# Nanobody design against a plasmid stabilization system protein

The chemical problem at this site was to cover aliphatic and aromatic side chains while also accommodating the charged and polar groups among them. The target was a plasmid stabilization system family protein from the Rhizobium/Agrobacterium group, and the surface was mostly helical, bordered by a strand and an N-terminal loop. All structures and outcomes here were computed, and binding was never measured.

Target sequence: MTRPLIIHPDAAGELNDLYDYIAERSGSDRAWSYVSAVKSFLADLCAYPERGSLRSGAVDGLRIIGFRRRLSIAFVAREGDVLVLGFFYAGRNIDAALLDQRANPTEGP

Starting nanobody: QVQLQESGGGLVQPGGSLRLSCAASGSIASILSVGWYRQPPGKQREWVATIILETMTRYADSVKGRFAISRDNAKNTVYLQMNDLKPEDTAVYYCNAEYVNTDSWGQGTQVTVSS

Predicted structure:
């Protein structure tokens, strides 16, 4: 049985920013094609969530997987779902403190 | 497993506005995209607009600049704001929610634009 996909709101915002970035540089058709492909990849990820590189650190079970060389997707496979924690495009550093906050929102604004 | 319920259809004069709602009864967190489609009288169903996740949107040429799709995550609802309505927009409007292994369709809501 495939786990449902959950995308942290700030991660969804990062994908929106990527769409806007691609649309401004390469046109809306290319941007749409790219984010549609990311959507399909996330659906496939839910079928086989033990992919990517497991990262040790503050975020228990954190995995990083690449998409088409320029996008890193940070996620955790939980018992009941797959939670996407972040999208990092074009050499943006993967921010472990940010991912920890998104995974463990015990100290929210 | 997600059930969809459209609302907001009705009779409106040309140039008027309507806002359609597509409310999801299950977890919206697993919804990858929501699309609006319409079936005009005597014609095949045609695509109108799609939203991926929160704000990534695309529209059919016939509705660009007049229609806007949006999502309210707190209410598990997707909207289609329809402005400057024309008789050609008369149709049954359906929402479709795509999630990981399947999709769901609503029952449809009638929009009639007549003078």
């Amino acid at each position: 049985m495939t786990r449902p996909l959950i995308i942290h709101p700030d991660a969804a915002g990062e994908l929106n920013d990527l769409y806007d970035y691609i649309a401004e540089r390469s046109g809306s058709d290319r941007a749409w094609s790219y984010v549609s492909a990311v959507k399909s990849f996330l659906a496939d990820l839910c079928a086989y969530p033990e992919r990517g590189s497991l990262r040790s650190g503050a975020v228990d079970g954190l995995r990083i997987i690449g998409f088409r060389r320029r996008l890193s997707i940070a996620f955790v496979a939980r018992e009941g779902d797959v939670l996407v924690l972040g999208f990092f495009y074009a050499g943006r550093n993967i921010d472990a403190a940010l991912l920890d906050q998104r995974a463990n929102p015990t100290e929210g604004p | 497993q997600v059930q969809l319920q459209e609302s907001g259809g009705g009779l409106v004069q040309p140039g008027g506005s309507l806002r359609l709602s597509c409310a999801a009864s299950g977890s919206i967190a697993s919804i990858l995209s929501v699309g609006w489609y319409r079936q005009p009288p005597g014609k095949q169903r045609e695509w109108v607009a799609t939203i991926i996740l929160e704000t990534m949107t695309r529209y059919a040429d016939s509705v660009k600049g007049r229609f806007a799709i949006s999502r309210d995550n707190a209410k598990n609802t997707v909207y289609l704001q329809m402005n400057d309505l024309k008789p050609e927009d008369t149709a049954v409007y359906y929402c479709n929610a795509e999630y990981v292994n399947t999709d769901s369709w609503g029952q449809g809501t009638q929009v009639t634009v007549s003078s």

Residues are numbered sequentially along each chain, without an antibody numbering scheme. In the starting model, the nanobody's CDR2 (T50, I52, L53, T55, M56 and R58) lay across a target patch that included L15, N16, Y19, D29, W32 and V35. L32 in CDR1 and E98 in CDR3 met target K39, while V100 and N101, also in CDR3, reached target C46 and T2. Each round mutated the incumbent, the best design up to that point, and was judged against it.

## 1. M56F

M56F in CDR2 came out ahead in the prediction and became the incumbent. Methionine had rested against target L15, N16, Y19 and V35, and phenylalanine kept those neighbours while adding W32. A flat, rigid ring probably suited this partly aromatic patch better than a flexible thioether.

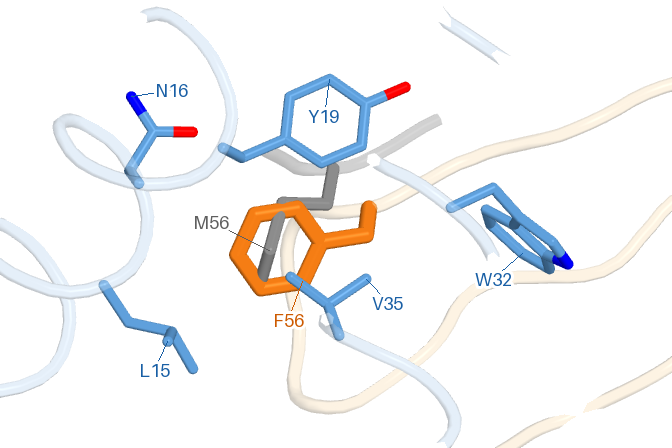
M56F among target L15, N16, Y19, W32 and V35, with the old side chain gray, the new one orange and target residues blue. In every panel, a dashed line is a polar contact in that particular model; the description keeps to bonds found in a majority of the models.

## 2. S30I and I52Y

Together, S30I in CDR1 and I52Y in CDR2 fell far behind. Serine had touched target P4, and isoleucine had fitted against target W32, S36 and K39, but the variant could not be placed reliably on the target. Tyrosine may have been too bulky for that space, although the two mutations were not separated.

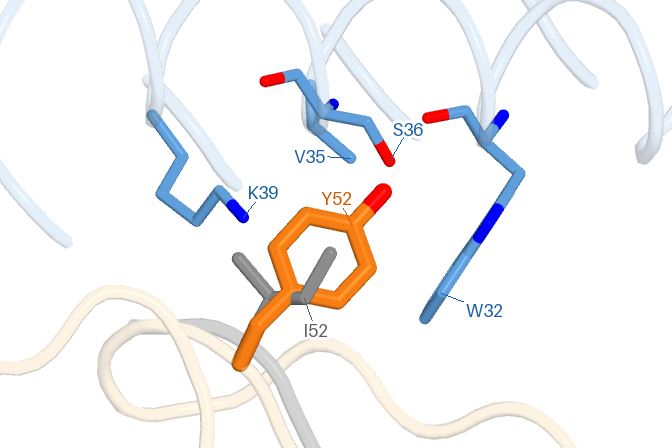
I52Y laid onto the incumbent's pose, beside target W32, V35, S36 and K39.

## 3. R58K and V100Q

The prediction put R58K in CDR2 with V100Q in CDR3 ahead, and both were carried forward. Lysine preserved arginine's salt bridge to target D29 and its packing against W32. Valine had touched target T2 and A43, whereas glutamine gave up A43 and hydrogen-bonded to the T2 backbone. Nanobody N101 lost its own hydrogen bond to T2. This round alone could not show which mutation helped.

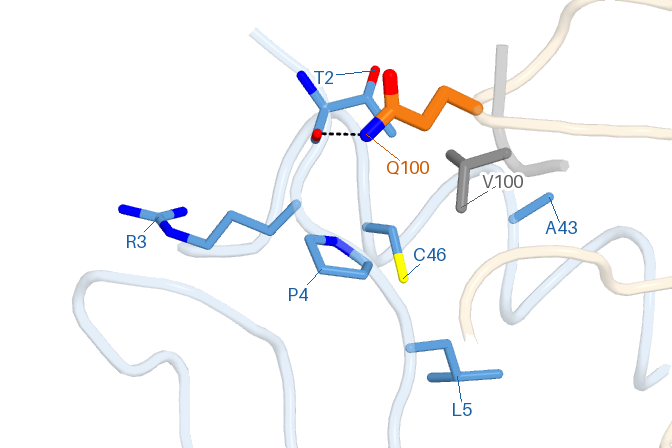
V100Q beside target T2 through L5, A43 and C46.

## 4. T50S

T50S in CDR2 came out far behind. Serine still touched target W32, but the pose shifted. Nanobody W47 met target Y19 and W32, and nanobody S33 hydrogen-bonded to target K39, while nanobody S30, L32 and I52 left target P4, A43 and V35, respectively. Threonine's methyl group may have helped to seat CDR2 against the indole ring.

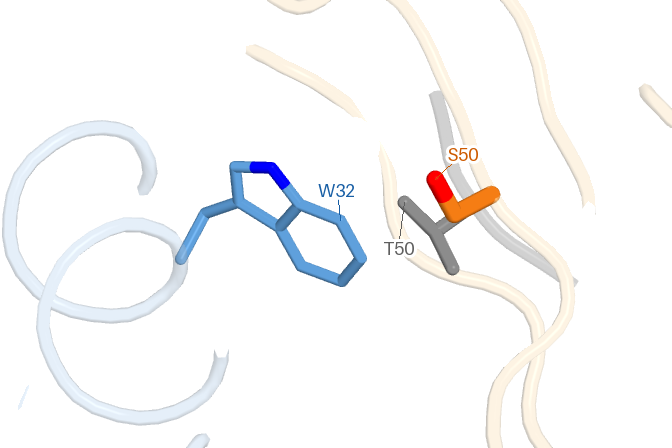
T50S at target W32, with the old nanobody laid onto the new pose.

## 5. L32I and L53Y

Combining L32I in CDR1 with L53Y in CDR2 left the design far behind. Nanobody L32 had contacted target L5, K39 and A43, and L53 had contacted target K39 and L42. The variant had no dependable pose to compare. Either the altered branching at 32 or a hydroxyl in the nonpolar surroundings of 53 could have been responsible.

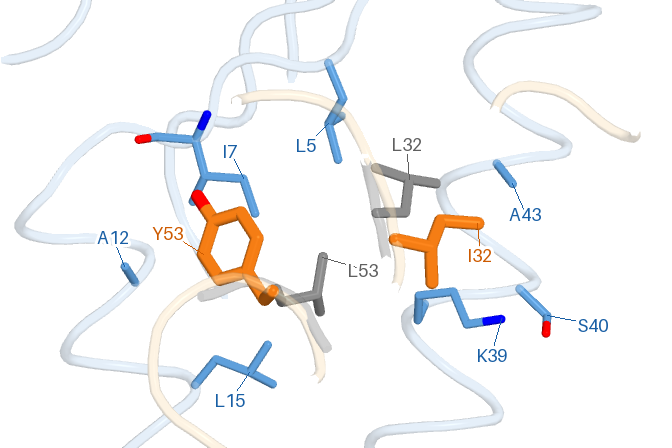
L53Y and L32I laid onto the incumbent's pose, near target L5, I7, L15, K39 and A43.

## 6. S33D and E98D

S33D in CDR1 with E98D in CDR3 finished behind the incumbent. Serine had only grazed target K39, and D33 formed a salt bridge with it, but the shorter D98 lost the bridge that glutamate had made. Nanobody L53 also left target L42, and Q100 stopped packing against target T2. Moving the lysine's charge partner apparently did not make up for these losses.

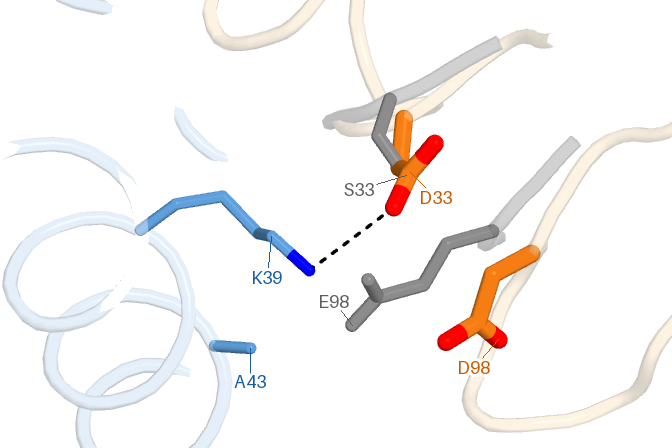
S33D and E98D with target K39 and A43.

## 7. F56M

The reversion F56M came out behind. Methionine retained target N16, Y19, W32 and V35 but lost L15. Nanobody L53 traded target K39 for A12 and L15, and CDR1 lost contacts with target P4 and A43. Because methionine reached W32 this time, phenylalanine's advantage probably lay in how it filled the whole patch.

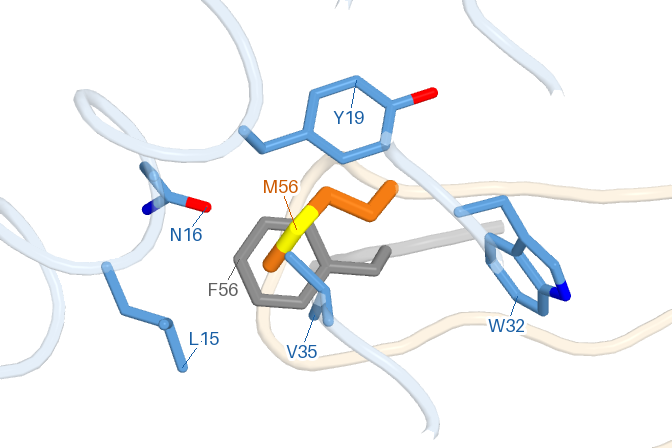
F56M among target L15, N16, Y19, W32 and V35.

## 8. L53F

L53F in CDR2 moved ahead in the prediction and was kept. Leucine had touched target K39 and L42, whereas phenylalanine held K39 and reached I7 and L15. Spanning nonpolar side chains from the strand and a helix seemingly outweighed losing L42 and the contact between nanobody I52 and target V35.

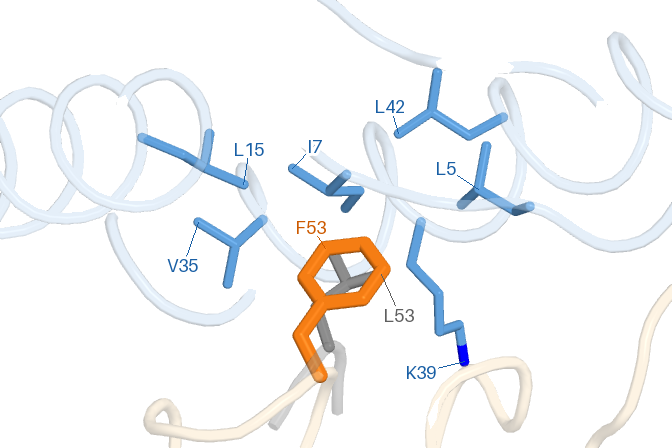
L53F surrounded by target L5, I7, L15, V35, K39 and L42.

## 9. T55I

With T55I in CDR2, the design dropped behind. Threonine had hydrogen-bonded to target N16, while isoleucine, which has no hydroxyl, simply leaned against A12 and N16. The added packing appeared to be a poor exchange for the polar interaction.

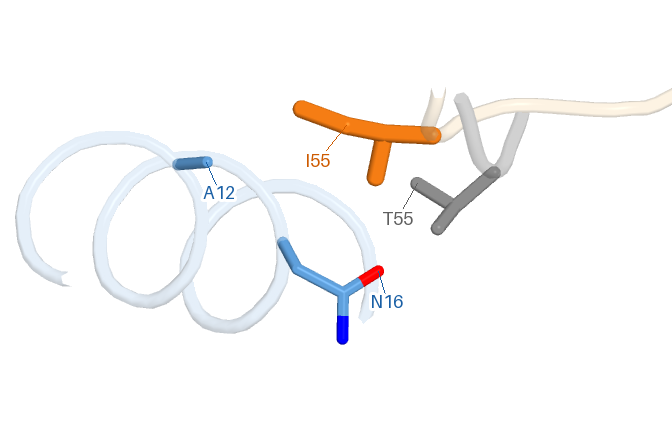
T55I next to target A12 and N16.

## 10. F53P

F53P landed far behind. Phenylalanine had covered target I7, L15 and K39, and no convincing complex emerged with proline. Proline removed the aromatic surface and restricted the backbone, so it may also have distorted CDR2.

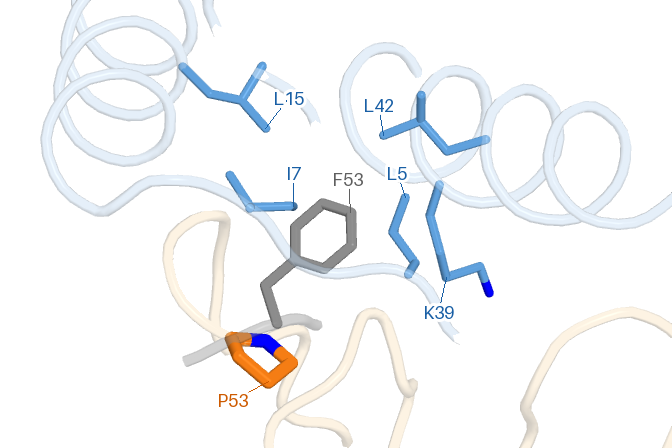
F53P laid onto the incumbent's pose, near target I7, L15, K39 and L42.

## 11. T55V

The prediction placed T55V far behind. The hydrogen bond to target N16 disappeared, and valine scarcely reached that residue. Since valine has nearly threonine's shape, this pointed to the hydroxyl as the useful feature. Isoleucine may have suffered less because its extra packing partly compensated.

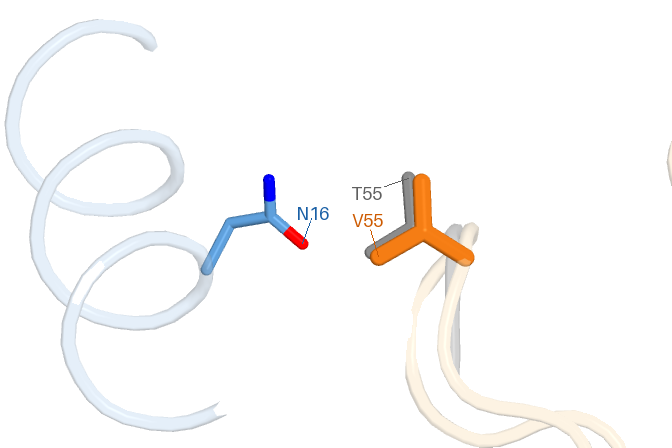
T55V opposite target N16.

## 12. K58R

Restoring arginine through K58R put the design behind. Both residues formed a salt bridge with target D29 and lay against W32. Nanobody I52 and F53 even gained contacts with target V35 and L42, so the contacts did not explain the result. It did suggest that lysine had contributed to the gain in round 3.

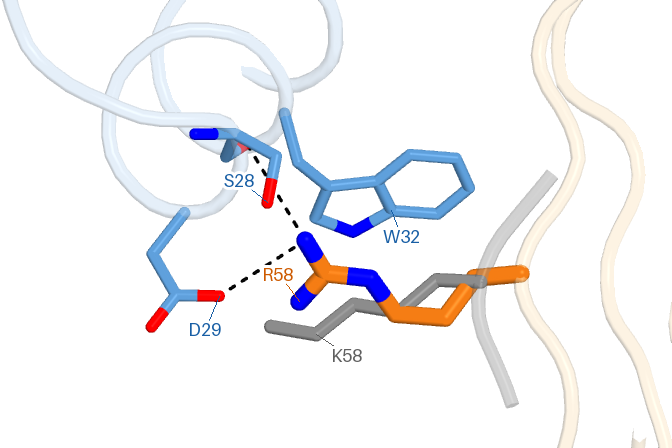
K58R with target S28, D29 and W32.

## 13. N101S

N101S in CDR3 came out level with the incumbent and was not adopted. Asparagine had only brushed target A43, D44 and A47, and serine made similarly faint contact with T2. In this background, the position seemed to contribute little.

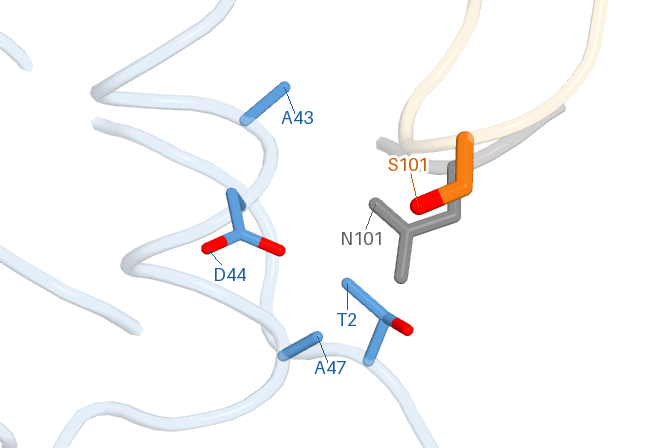
N101S near target T2, A43, D44 and A47.

## 14. I52W and Q100T

I52W in CDR2 with Q100T in CDR3 ended far behind. Isoleucine had sat against target W32, S36 and K39, and glutamine against target T2, but the variant's placement was uncertain. As in round 2, a large aromatic residue at 52 may have crowded the helix, though a second mutation again prevented firm attribution.

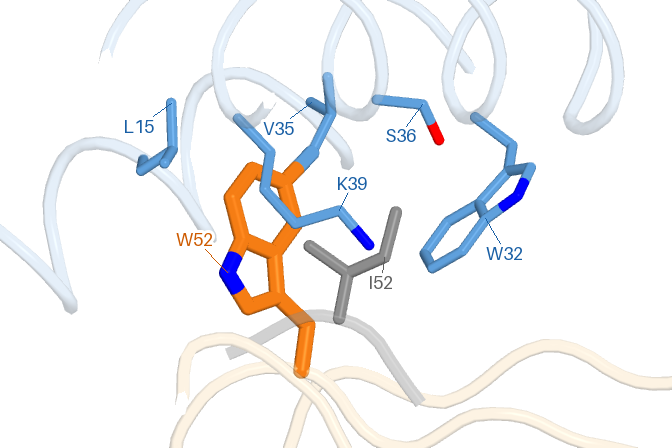
I52W among target L15, W32, V35, S36 and K39.

## 15. Y99R

Y99R in CDR3 left the prediction essentially unchanged, and tyrosine stayed. Neither side chain made sustained contact with the target, which probably explained why an added charge mattered so little.

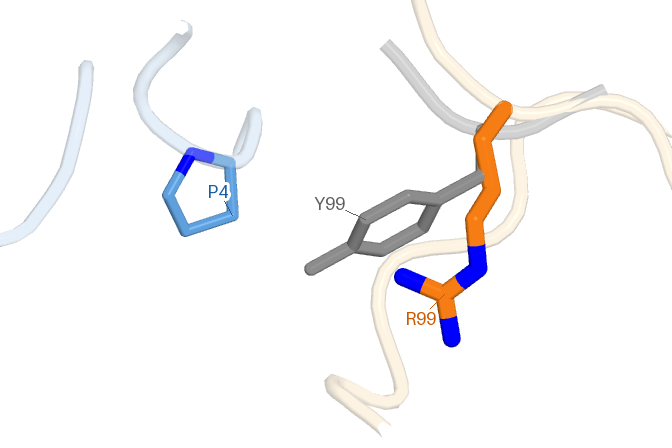
Y99R shown with target P4.

## 16. K58W

K58W came out far behind. Lysine had paired with target D29 while lying against W32, and the tryptophan variant gave no trustworthy pose. A neutral indole cannot form that salt bridge, and its bulk may also have been hard to accommodate.

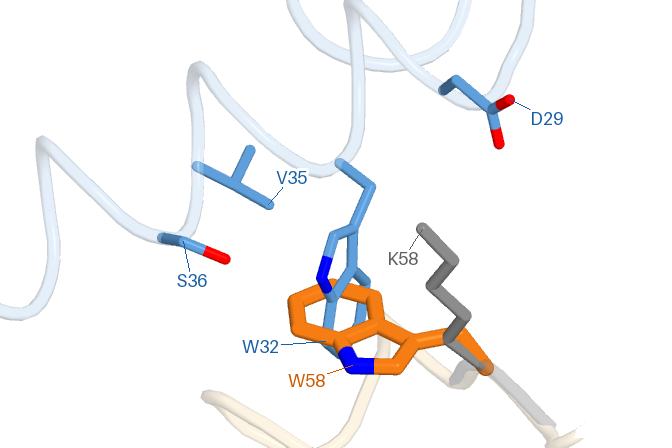
K58W laid onto the incumbent's pose, beside target D29, W32, V35 and S36.

## 17. Q100V

The reversion Q100V pulled ahead and became the incumbent. Glutamine had been touching only target T2, whereas valine also reached A43 and C46. Nanobody N101 gained packing against T2, and nanobody L32 left A43. A compact nonpolar group apparently suited these small helix residues, and V100Q may have survived round 3 only through its pairing with R58K.

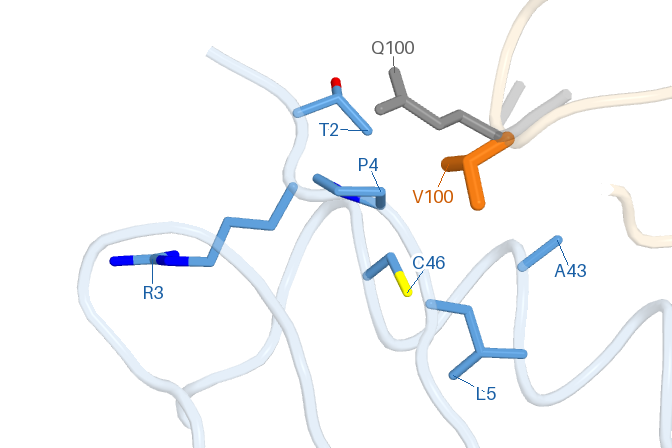
Q100V beside target T2 through L5, A43 and C46.

## 18. T55L

T55L trailed the incumbent in the prediction. Leucine touched target A12 but lost the hydrogen bond to N16. Like isoleucine and valine, it seemed unable to replace that polar interaction with hydrocarbon.

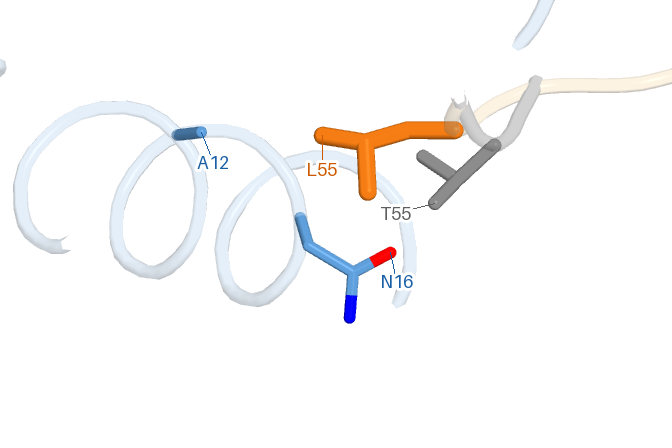
T55L next to target A12 and N16.

## The resulting design

The best design was the one from round 17. It differed from the start by L53F, M56F and R58K, came out far ahead of it in the prediction, and had a confidently modelled interface.

Final nanobody: QVQLQESGGGLVQPGGSLRLSCAASGSIASILSVGWYRQPPGKQREWVATIIFETFTKYADSVKGRFAISRDNAKNTVYLQMNDLKPEDTAVYYCNAEYVNTDSWGQGTQVTVSS

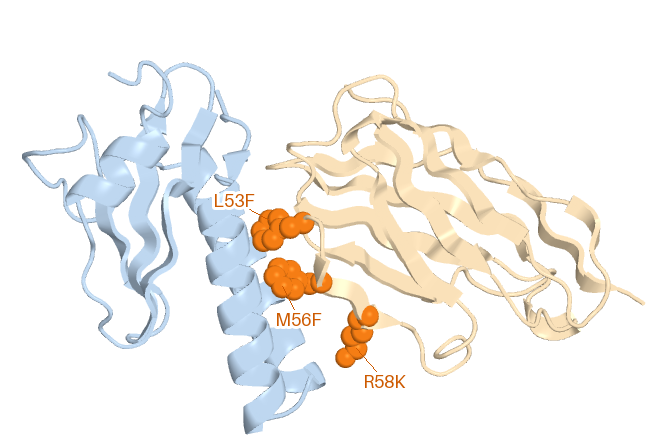
The whole final complex, with the target pale blue, the nanobody pale orange and the side chains that differ from the start as orange spheres.

## What this target wants from a binder

The predictions favored an interface carried by CDR2, with phenylalanine at 53 against target I7, L15 and K39, and another at 56 against target L15, Y19, W32 and V35. Compact, branched residues surrounded these rings: T50 and I52 at target W32, and V100 in CDR3 at target T2, A43 and C46. The preferred polar partners were T55 for target N16, lysine over arginine at 58 for target D29, and E98 for target K39, although E98 was changed only alongside another mutation.

The predictions disfavored nonpolar replacements at 55, serine at 50, proline at 53 and tryptophan at 58. Large aromatics at 52 also looked risky, on evidence from paired mutations only. Positions 99 and 101 each tolerated the one substitution tried.